A surface that mixes greasy side chains, charges and exposed backbone poses a chemical problem: a binder must cover the hydrophobic parts without stripping water from polar groups it cannot pair. Our target, a DUF3343 domain-containing protein from Clostridia, offers such a surface, and our binder is an antibody Fv. Every structure and binding effect discussed here comes from computation, not measurement.

The target sequence is: MNEMYIISFNSTHQAIKCDKLFGKNEMDYTVLPTPREITQSCGMSIAFAIEDIDNIKEIINQNQIEYKGIYKIYKQDGKKQVEEIN

The starting design is: VH: QVQLPESGPRLVKPSETLSLTCSVSGESISNLKYTYTWIRQHPGKGLEWIGNIWLFDAEVYSPSLKTRLTISIDTSKNQFYLRLNSATAADTAVYYCARRPGFHFAKKEDNDERDVWGQGTTVTVSS VL: DIVMTQSPLSLPVTPGEPASISCRSSQSLESEYGFSLLDWYLQKPGQSPQLLIYLASNRASGVPDRFSGSGSGTYFTLKISRVEAEDVGVYYCMQYLLLPHTFGQGTKVEIK

This is the structural model for those sequences.
Amino acid sequence: MNEMYIISFNSTHQAIKCDKLFGKNEMDYTVLPTPREITQSCGMSIAFAIEDIDNIKEIINQNQIEYKGIYKIYKQDGKKQVEEIN
Amino acid sequence: QVQLPESGPRLVKPSETLSLTCSVSGESISNLKYTYTWIRQHPGKGLEWIGNIWLFDAEVYSPSLKTRLTISIDTSKNQFYLRLNSATAADTAVYYCARRPGFHFAKKEDNDERDVWGQGTTVTVSS
Amino acid sequence: DIVMTQSPLSLPVTPGEPASISCRSSQSLESEYGFSLLDWYLQKPGQSPQLLIYLASNRASGVPDRFSGSGSGTYFTLKISRVEAEDVGVYYCMQYLLLPHTFGQGTKVEIK
């Protein structure tokens, strides 16, 4: 796996709400700490499979989930890179 | 079968860095399903959580150790690592690495192989 | 941090008799879905810990049915219906609702 996709949240409440919705859809995902490149504070993010991106965007819109962003994470020349995707 | 042997020096001098390797065999460490963890056990004492790491160095550390602690992952070698700086006699323990299920609040996993632990390696910090 | 308190800390047992170990948390371990994020481990002499019970009440694969877990909220119990000699070791509860993950102090089970 050369890259990872995450959705980051503005609040723990939104992360938990999103976790409930993703769990009901039997998606492969995990809750993990938000990378420091995205925020300096301790936060929660959800890592997911890229095949689920359209389903995730639909869930977010239908349930009015507030989120910080969706990011692609990969390594280039041994250094971690973070790219926002919209 | 998945195995997680620990390796590294068994004797560390005070003020030096304690460094351990966990080698994962039988599955790729490059996954979203699991988190990889270090746990230690002081002589005659119970278990103490050290920290967790996920892919791309998403990590969380025990507050008591975090100023000295680095956990890292190398997917090309299928390994993850523990580095604890400025070792003292209080760091003498058996060190375990383990694979644990990723965090979920809504999803109940039925995989009975949720936890896989290494055999443990004893590290002594002494002059 | 969530403090996990086990009782008793030492439990001498006679083979064939039941045994019970309790674990109390300083705050609720219930997820918002009603799951209790608490596991039980057994560490046999000279071995690494092995998972016995996950999510408070589910037996891990290969764990004999004489082991059962129960409880919710802040109070949890591990029961062994008929203790066998191979059940000796130290039993730990562990919570993983919040970071840092924390263990109870351990309950040493030994043959009387």

Binder residues carry H: or L: for the heavy or light chain, and target residues have no prefix. Numbering runs sequentially along each chain, not by an antibody convention.

At the outset, H:Leu32 in CDR-H1 lies among Met1, Met4, Ala47 and Phe48. In CDR-H2, H:Phe56 rests against Glu3, Met4 and the strand from Ile73 to Lys75. CDR-H3 follows the backbone from Tyr29 to Val31 and reaches the helix bearing Ile16, Asp19 and Lys20, which CDR-L1 also touches. This design is our first lead, and each new design is built on, and compared with, the current lead.

Would trading the current lead for a design with H:Leu32 to Met and H:Ala106 to Pro improve our hit? No, the prediction is a setback. Methionine keeps Met1 and Ala47 but lets go of Met4 and Phe48. Proline, which has no amide hydrogen, loses alanine's backbone hydrogen bond to Asp19 and its contact with Lys20. Neighbouring H:His104 and H:Phe105 lose hydrogen bonds too, suggesting a disturbed CDR-H3.

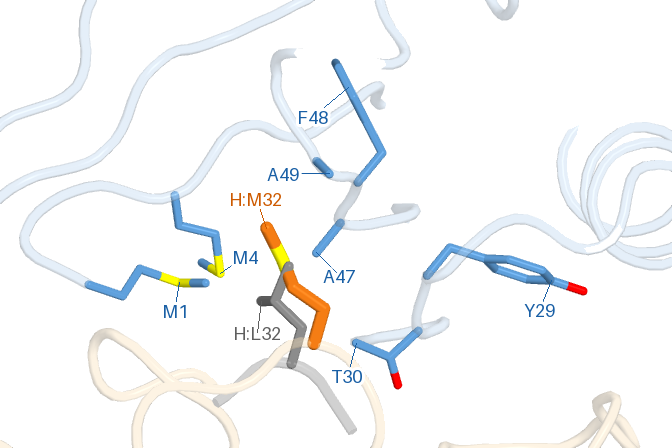
H:Leu32 to Met near Met1, Met4, Ala47 and Phe48, with the old side chain gray, the new one orange and target residues blue. Only one of the repeated predictions is pictured each time, with dashes for its possible hydrogen bonds; the text follows the consensus of the predictions, so the two can differ.

Is complex formation favoured or disfavoured by H:Ser30 to Thr, H:Trp54 to Tyr, H:Phe56 to His and H:Val60 to Glu? Disfavoured, in the model. Histidine finds the Asn2 backbone but gives up Tyr74, Lys75 and Lys80, perhaps being too small and polar for this patch. Threonine loses serine's hydrogen bond to Met1, tyrosine loses Pro33, and glutamate, like valine, only grazes that proline. We cannot divide the blame.

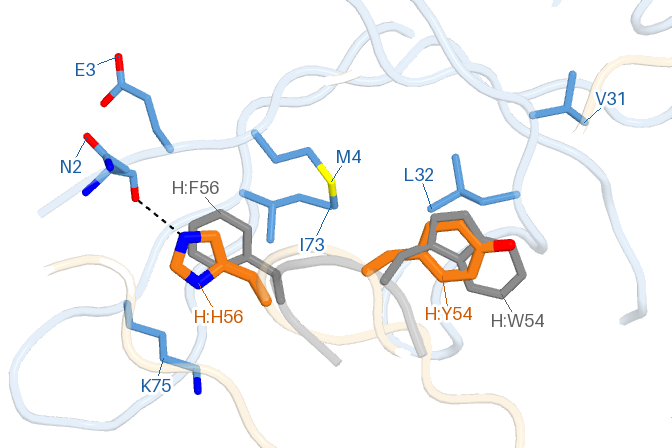
H:Phe56 to His and H:Trp54 to Tyr, with Asn2, Met4, Leu32, Ile73 and Lys75.

How would you tag H:Leu32 to Asp with H:Asp57 to Tyr: better, worse or a tie? Far worse, by prediction. No reliable bound arrangement emerges, so we must reason from the old contacts. Aspartate brings a charge to leucine's hydrophobic seat, while tyrosine cannot reproduce the salt bridge from H:Asp57 to Lys75.

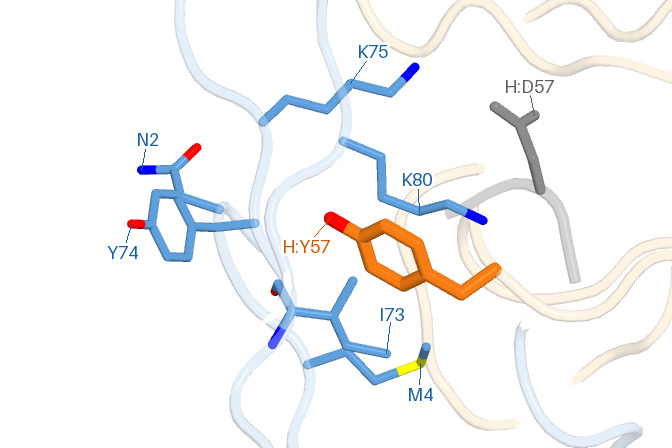
H:Asp57 to Tyr, laid onto the earlier design's pose near Lys75 and Lys80.

Is there any binding penalty from H:Leu55 to Ser and H:Phe105 to Lys? Yes, a large one is predicted, and the model cannot place the antibody with confidence. Leucine had touched Met1, and phenylalanine had covered Ile16, Val31 and Met44. Although Asp19 is nearby, putting lysine's charge against those hydrocarbon-rich side chains is probably costly.

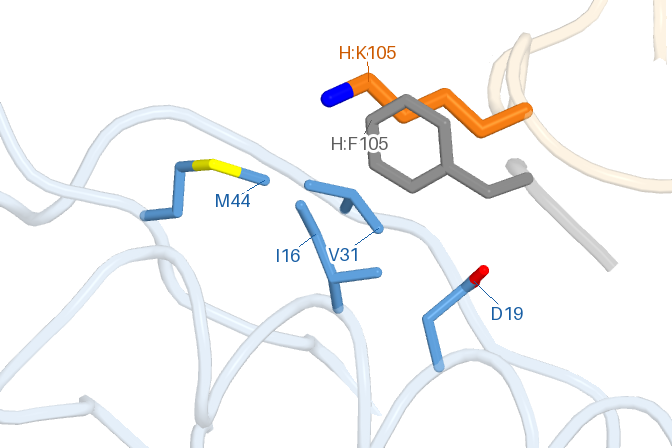
H:Phe105 to Lys, laid onto the earlier design's pose among Ile16, Asp19, Val31 and Met44.

Is a design with H:Ala58 to Ile and H:Phe105 to Leu better, worse or the same for binding? Better, the computation says. Where alanine only brushed the target's Leu32 and Pro33, isoleucine settles against both and reaches Pro35, plausibly burying more hydrophobic surface. Leucine retains Ile16, Val31, Met44 and the backbone hydrogen bond to Asp19, so a ring seems unnecessary there. Although H:His104 and H:Lys107 lose hydrogen bonds, both substitutions go into the new lead.

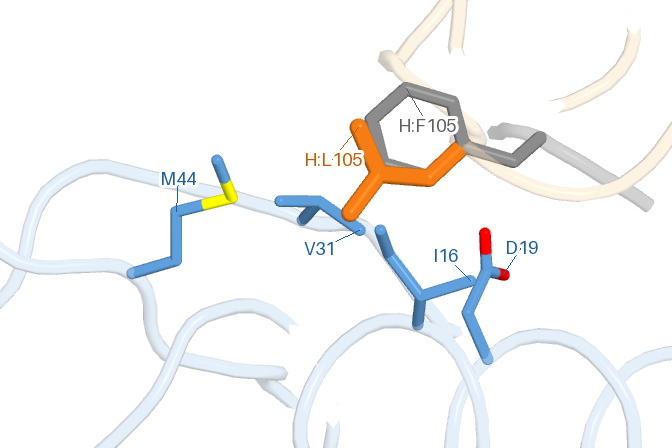
H:Phe105 to Leu, with Ile16, Asp19, Val31 and Met44.

Would we gain by swapping the current lead for one with H:His104 to Asn and L:Glu32 to Tyr? Yes, a modelled improvement. Histidine merely leaned on Tyr29, whereas asparagine's compact amide hydrogen-bonds to the backbone of Tyr29 and Val31 while lying against Thr30. Tyrosine keeps glutamate's contact with Ile16, adds Lys20 and hydrogen-bonds to Asp19, replacing a like charge with a donor. Either could explain the gain, and both are carried forward.

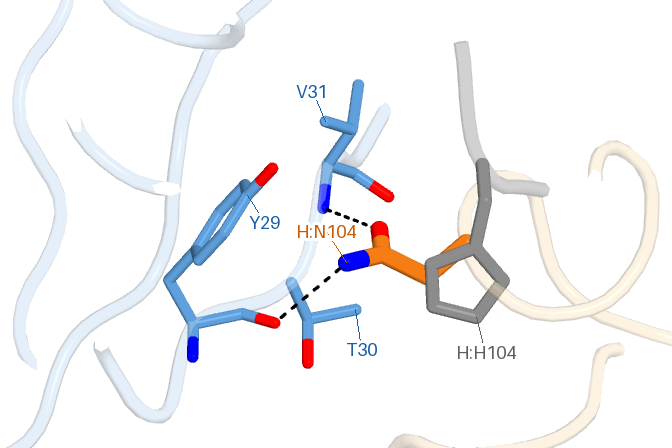
H:His104 to Asn beside Tyr29, Thr30 and Val31, with the old binder laid onto the new pose.

Do H:Ser30 to Asn, H:Trp54 to Tyr, H:Val60 to Glu and L:Tyr33 to Phe favour or disfavour the complex? They are predicted to favour it. Asparagine meets Met1 more fully than serine now does. Tyrosine and glutamate keep Pro33, though the target's Leu32 is released. L:Phe33 gives up its predecessor's hydrogen bond to Asp19, while L:Tyr32 gains contact with Asp19 and Met44. The contacts offer no clear cause, and H:Tyr54 and H:Glu60 appeared earlier in a losing design, so company matters. All four join the current lead.

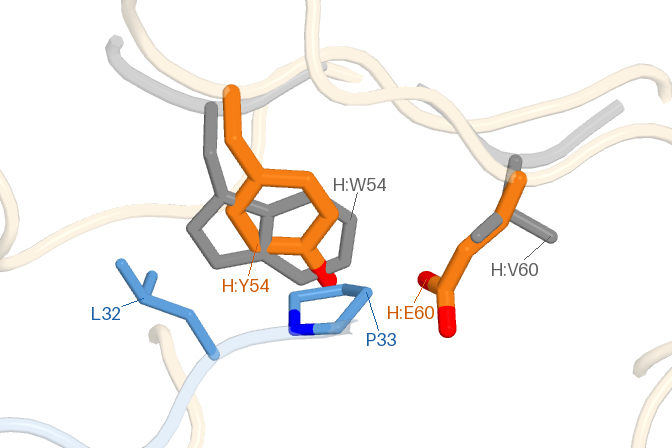
H:Trp54 to Tyr and H:Val60 to Glu, with the target's Leu32 and Pro33.

Better, worse or tie: which tag fits H:Leu32 to Ile with H:Pro101 to Leu? Worse, by a wide computed margin. In the current lead H:Leu32 touches Met1, Met4 and Thr30; isoleucine exchanges Thr30 for Asp28, Ala47 and Phe48. The antibody repositions, breaking the salt bridge from H:Glu59 to Arg36. Neither residue at H:101 holds the target, but removing proline may loosen CDR-H3.

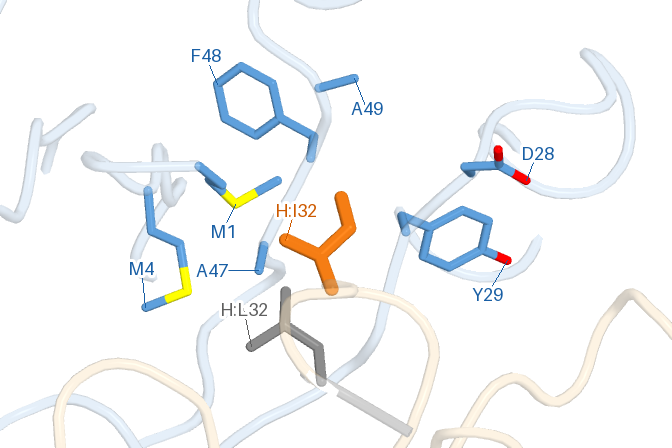
H:Leu32 to Ile, with Met1, Met4, Asp28, Ala47 and Phe48.

Do we pay a penalty for H:Leu32 to Tyr and L:Tyr32 to His? Yes, the model expects one. The heavy-chain tyrosine adds Ala47, Phe48 and hydrogen bonds to the backbone of Asp28 and Ala49. However, histidine keeps only Ile16, abandoning Asp19, Lys20 and Met44, and the binder moves, separating H:Glu59 from Lys80. Local gains apparently do not cover these losses.

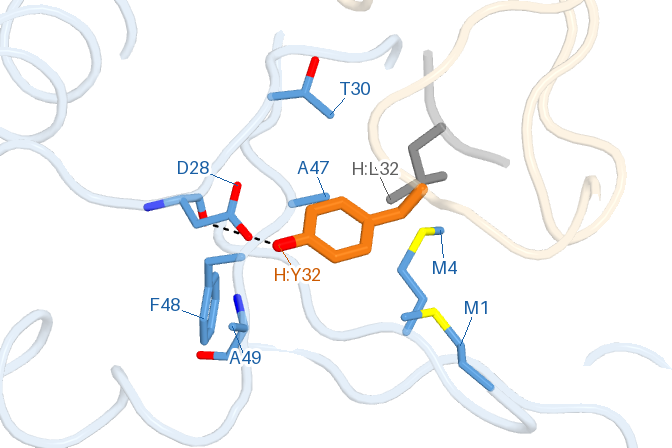
H:Leu32 to Tyr, with Met1, Met4, Asp28, Phe48 and Ala49.

Can you tell me whether H:Leu55 to Trp with H:Asn104 to Gln binds better, worse or the same? Much worse, as predicted. Tryptophan spreads over Met1, Glu3 and Met4, where leucine now only skims Met1, but the complex rearranges and H:Leu32 loses Met1, Met4 and Thr30. Glutamine touches Tyr29 without asparagine's hydrogen bonds to the backbone; its extra methylene may carry the amide too far.

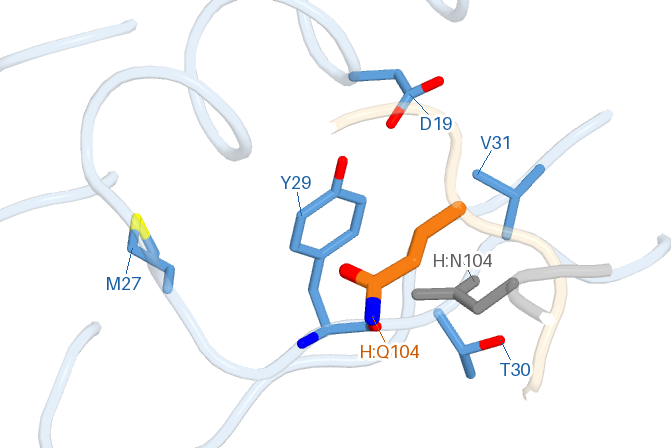
H:Asn104 to Gln, with Tyr29, Thr30 and Val31.

Would our hit improve with H:Tyr54 to His, H:Leu55 to Ile, H:Phe56 to Leu and H:Glu60 to Gln? No, a severe setback is predicted, with no trustworthy complex to inspect. In the current lead, H:Phe56 spans Met1 through Met4 along with Ile73 and Tyr74, an area leucine may not cover. Both H:Tyr54 and H:Glu60 had touched Pro33, and the new branching at H:55 could also reshape CDR-H2.

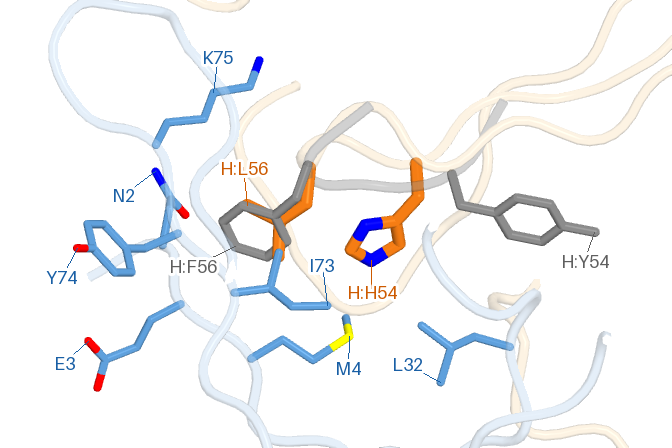
H:Phe56 to Leu and H:Tyr54 to His, with Glu3, Met4, Leu32, Ile73 and Tyr74.

Is association favoured or disfavoured by H:Tyr54 to Asp, H:Phe56 to Gly, H:Glu59 to Tyr and H:Asn104 to Val? Strongly disfavoured in the calculation, which settles on no dependable arrangement. These substitutions remove a ring from Pro33, another from Met4 and Ile73, the charge pairing with Arg36 and Lys80, and the amide that bonds to Tyr29 and Val31. Any of these losses could matter.

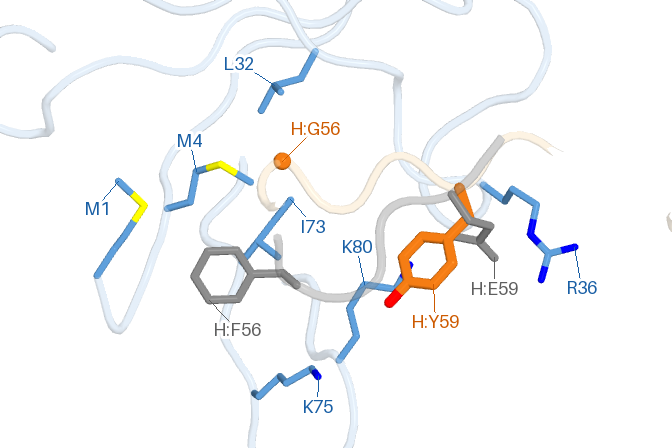
H:Phe56 to Gly and H:Glu59 to Tyr, laid onto the earlier design's pose near Met4, Arg36, Ile73 and Lys80.

What tag goes on H:Leu32 to Ile, H:Glu59 to Thr, H:Gly102 to Leu and L:Ala60 to Phe: better, worse or tie? The predicted tag is far worse. Isoleucine preserves leucine's partners and adds the target's Leu32, while H:Leu102 newly reaches Thr30. Position L:60 stays clear of the target either way. But threonine forfeits the salt bridges to Arg36 and Lys80, and as the binder resettles, H:Lys107 and L:Tyr32 lose their bonds to Asp19. Those polar losses are the likeliest explanation.

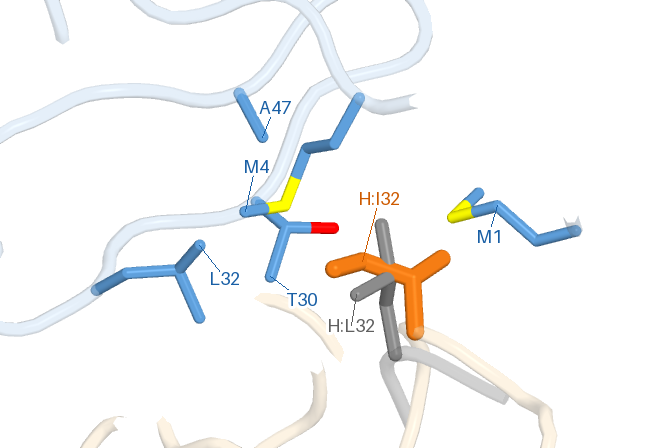
H:Leu32 to Ile, with the target's Met1, Met4, Thr30 and Leu32.

Any cost to binding from H:Phe56 to Leu, H:Glu59 to Phe, H:Phe103 to Leu and L:Tyr32 to Phe? Yes, a heavy predicted cost, and the bound geometry is uncertain. The leucines offer less surface where rings had covered Met4, Ile73 and Val31. The new phenylalanines lack the carboxylate that paired with Arg36 and Lys80 and the hydroxyl suited to Asp19. Hydrophobicity seems a poor replacement for these polar groups.

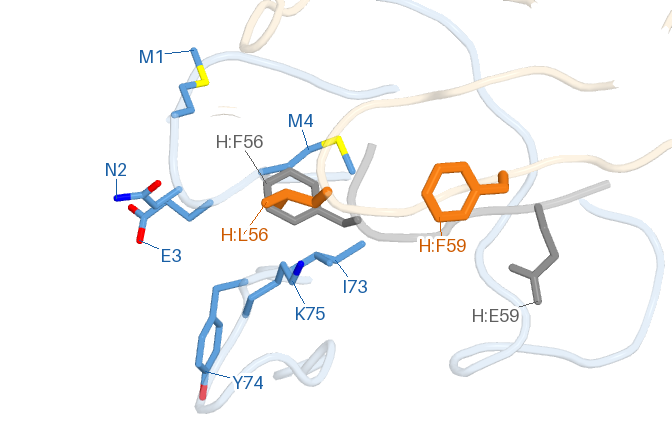
H:Phe56 to Leu and H:Glu59 to Phe, with Met1, Met4, Ile73, Tyr74 and Lys75.

Does H:Leu55 to Lys with H:Asn104 to Phe leave binding better, worse or unchanged? Considerably worse, in the model. Lysine loses even leucine's light touch on Met1, and H:Asn30, H:Leu32 and H:Phe56 also release that residue. Phenylalanine only grazes Thr30 and Val31, and its ring cannot supply asparagine's hydrogen bonds, probably leaving that backbone unsatisfied.

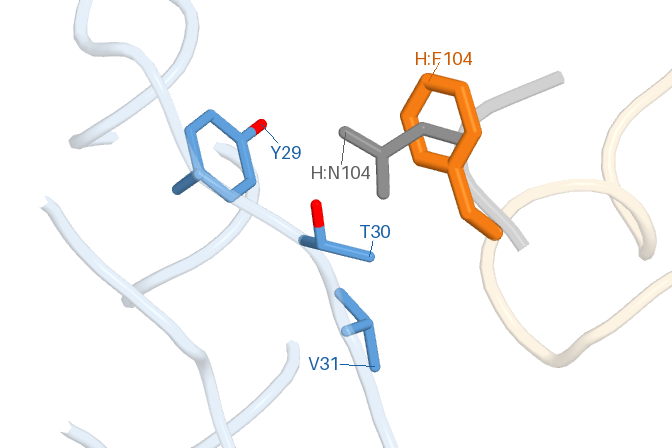
H:Asn104 to Phe, with Tyr29, Thr30 and Val31.

Would exchanging the current lead for H:Leu32 to Phe plus H:Phe103 to Val be an improvement? No, we compute a large setback. The new ring leaves Met1, Met4 and Thr30 for Asp28, Tyr29 and Ala47 through Ala49. Valine keeps Val31 and makes backbone hydrogen bonds to it and Thr30, yet the antibody is displaced, and H:Asp57 and H:Glu59 lose their bonds to Lys80. Bulk at H:32 may drive that movement.

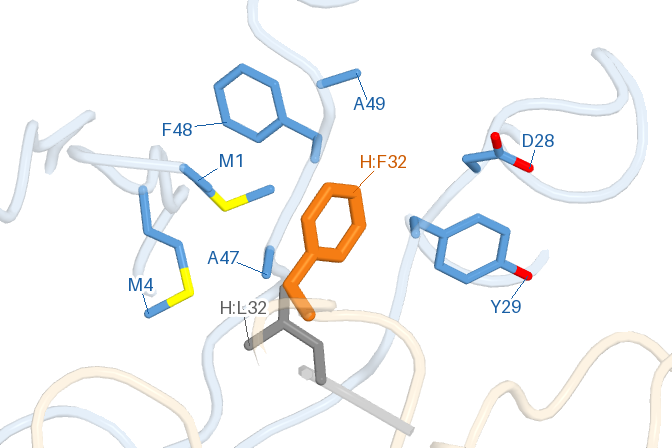
H:Leu32 to Phe, with Met1, Met4, Asp28, Tyr29 and Phe48.

Is the complex favoured or disfavoured by H:Ile58 to Trp and L:Tyr32 to Trp? Greatly disfavoured, by prediction. The heavy-chain tryptophan keeps Pro35 and reaches Met4, Leu32 and Ile73, but leaves Pro33, as does H:Tyr54 in the altered docking. The light-chain tryptophan touches Thr12 and Ile16 while surrendering Asp19, Lys20 and Met44. Both rings may be too large for their places.

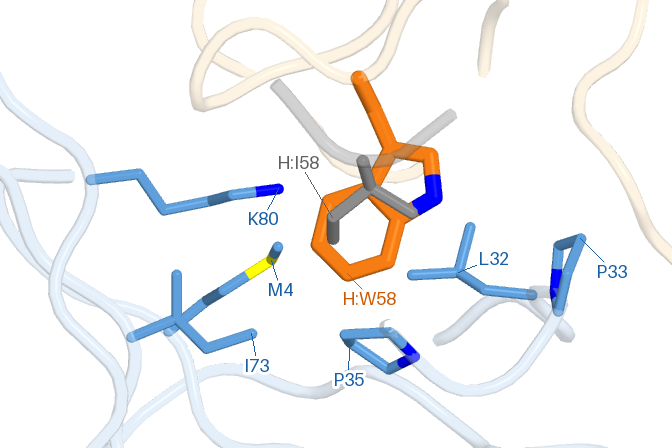
H:Ile58 to Trp, with the target's Met4, Leu32, Pro33, Pro35 and Ile73.

The best design overall therefore combines H:Asn30, H:Tyr54, H:Ile58, H:Glu60, H:Asn104, H:Leu105, L:Tyr32 and L:Phe33. It is predicted to bind far better than the start, with a confidently modelled interface.

Its sequence is: VH: QVQLPESGPRLVKPSETLSLTCSVSGESINNLKYTYTWIRQHPGKGLEWIGNIYLFDIEEYSPSLKTRLTISIDTSKNQFYLRLNSATAADTAVYYCARRPGFNLAKKEDNDERDVWGQGTTVTVSS VL: DIVMTQSPLSLPVTPGEPASISCRSSQSLESYFGFSLLDWYLQKPGQSPQLLIYLASNRASGVPDRFSGSGSGTYFTLKISRVEAEDVGVYYCMQYLLLPHTFGQGTKVEIK

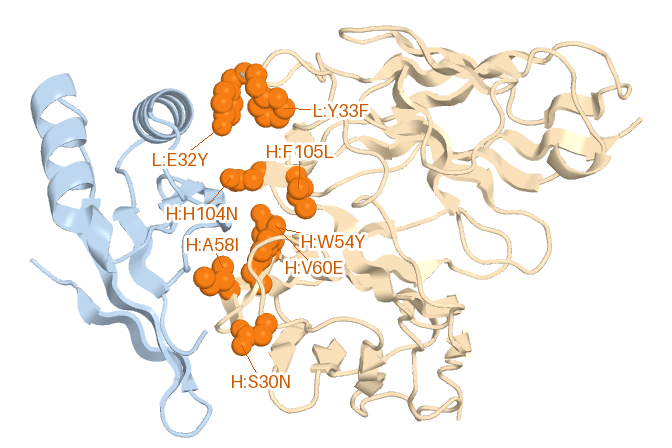
The final complex, with the target pale blue, the binder pale orange and side chains that differ from the start as orange spheres.

What, then, does this target want? Since substitutions always come in groups, each preference is an inference. The predictions favour fitted hydrophobic side chains: leucine at H:32 against Met1, Met4 and Thr30, phenylalanine at H:56 across the N-terminus, Ile73 and Tyr74, isoleucine at H:58 on Pro33 and Pro35, and phenylalanine at H:103 on Val31. Leucine suits H:105, although it is not among the final model's main contacts.

They also favour precise polar partners: a short amide at H:104 for the Tyr29 and Val31 backbone, acids at H:57 for Lys75 and at H:59 for Arg36 and Lys80, and both H:Lys107 and the tyrosine at L:32 for Asp19. They weigh against charges at H:32 or H:105, smaller residues at H:56, proline at H:106, replacing H:Leu55, and extra bulk that wins local contacts while pulling the antibody from its polar anchors.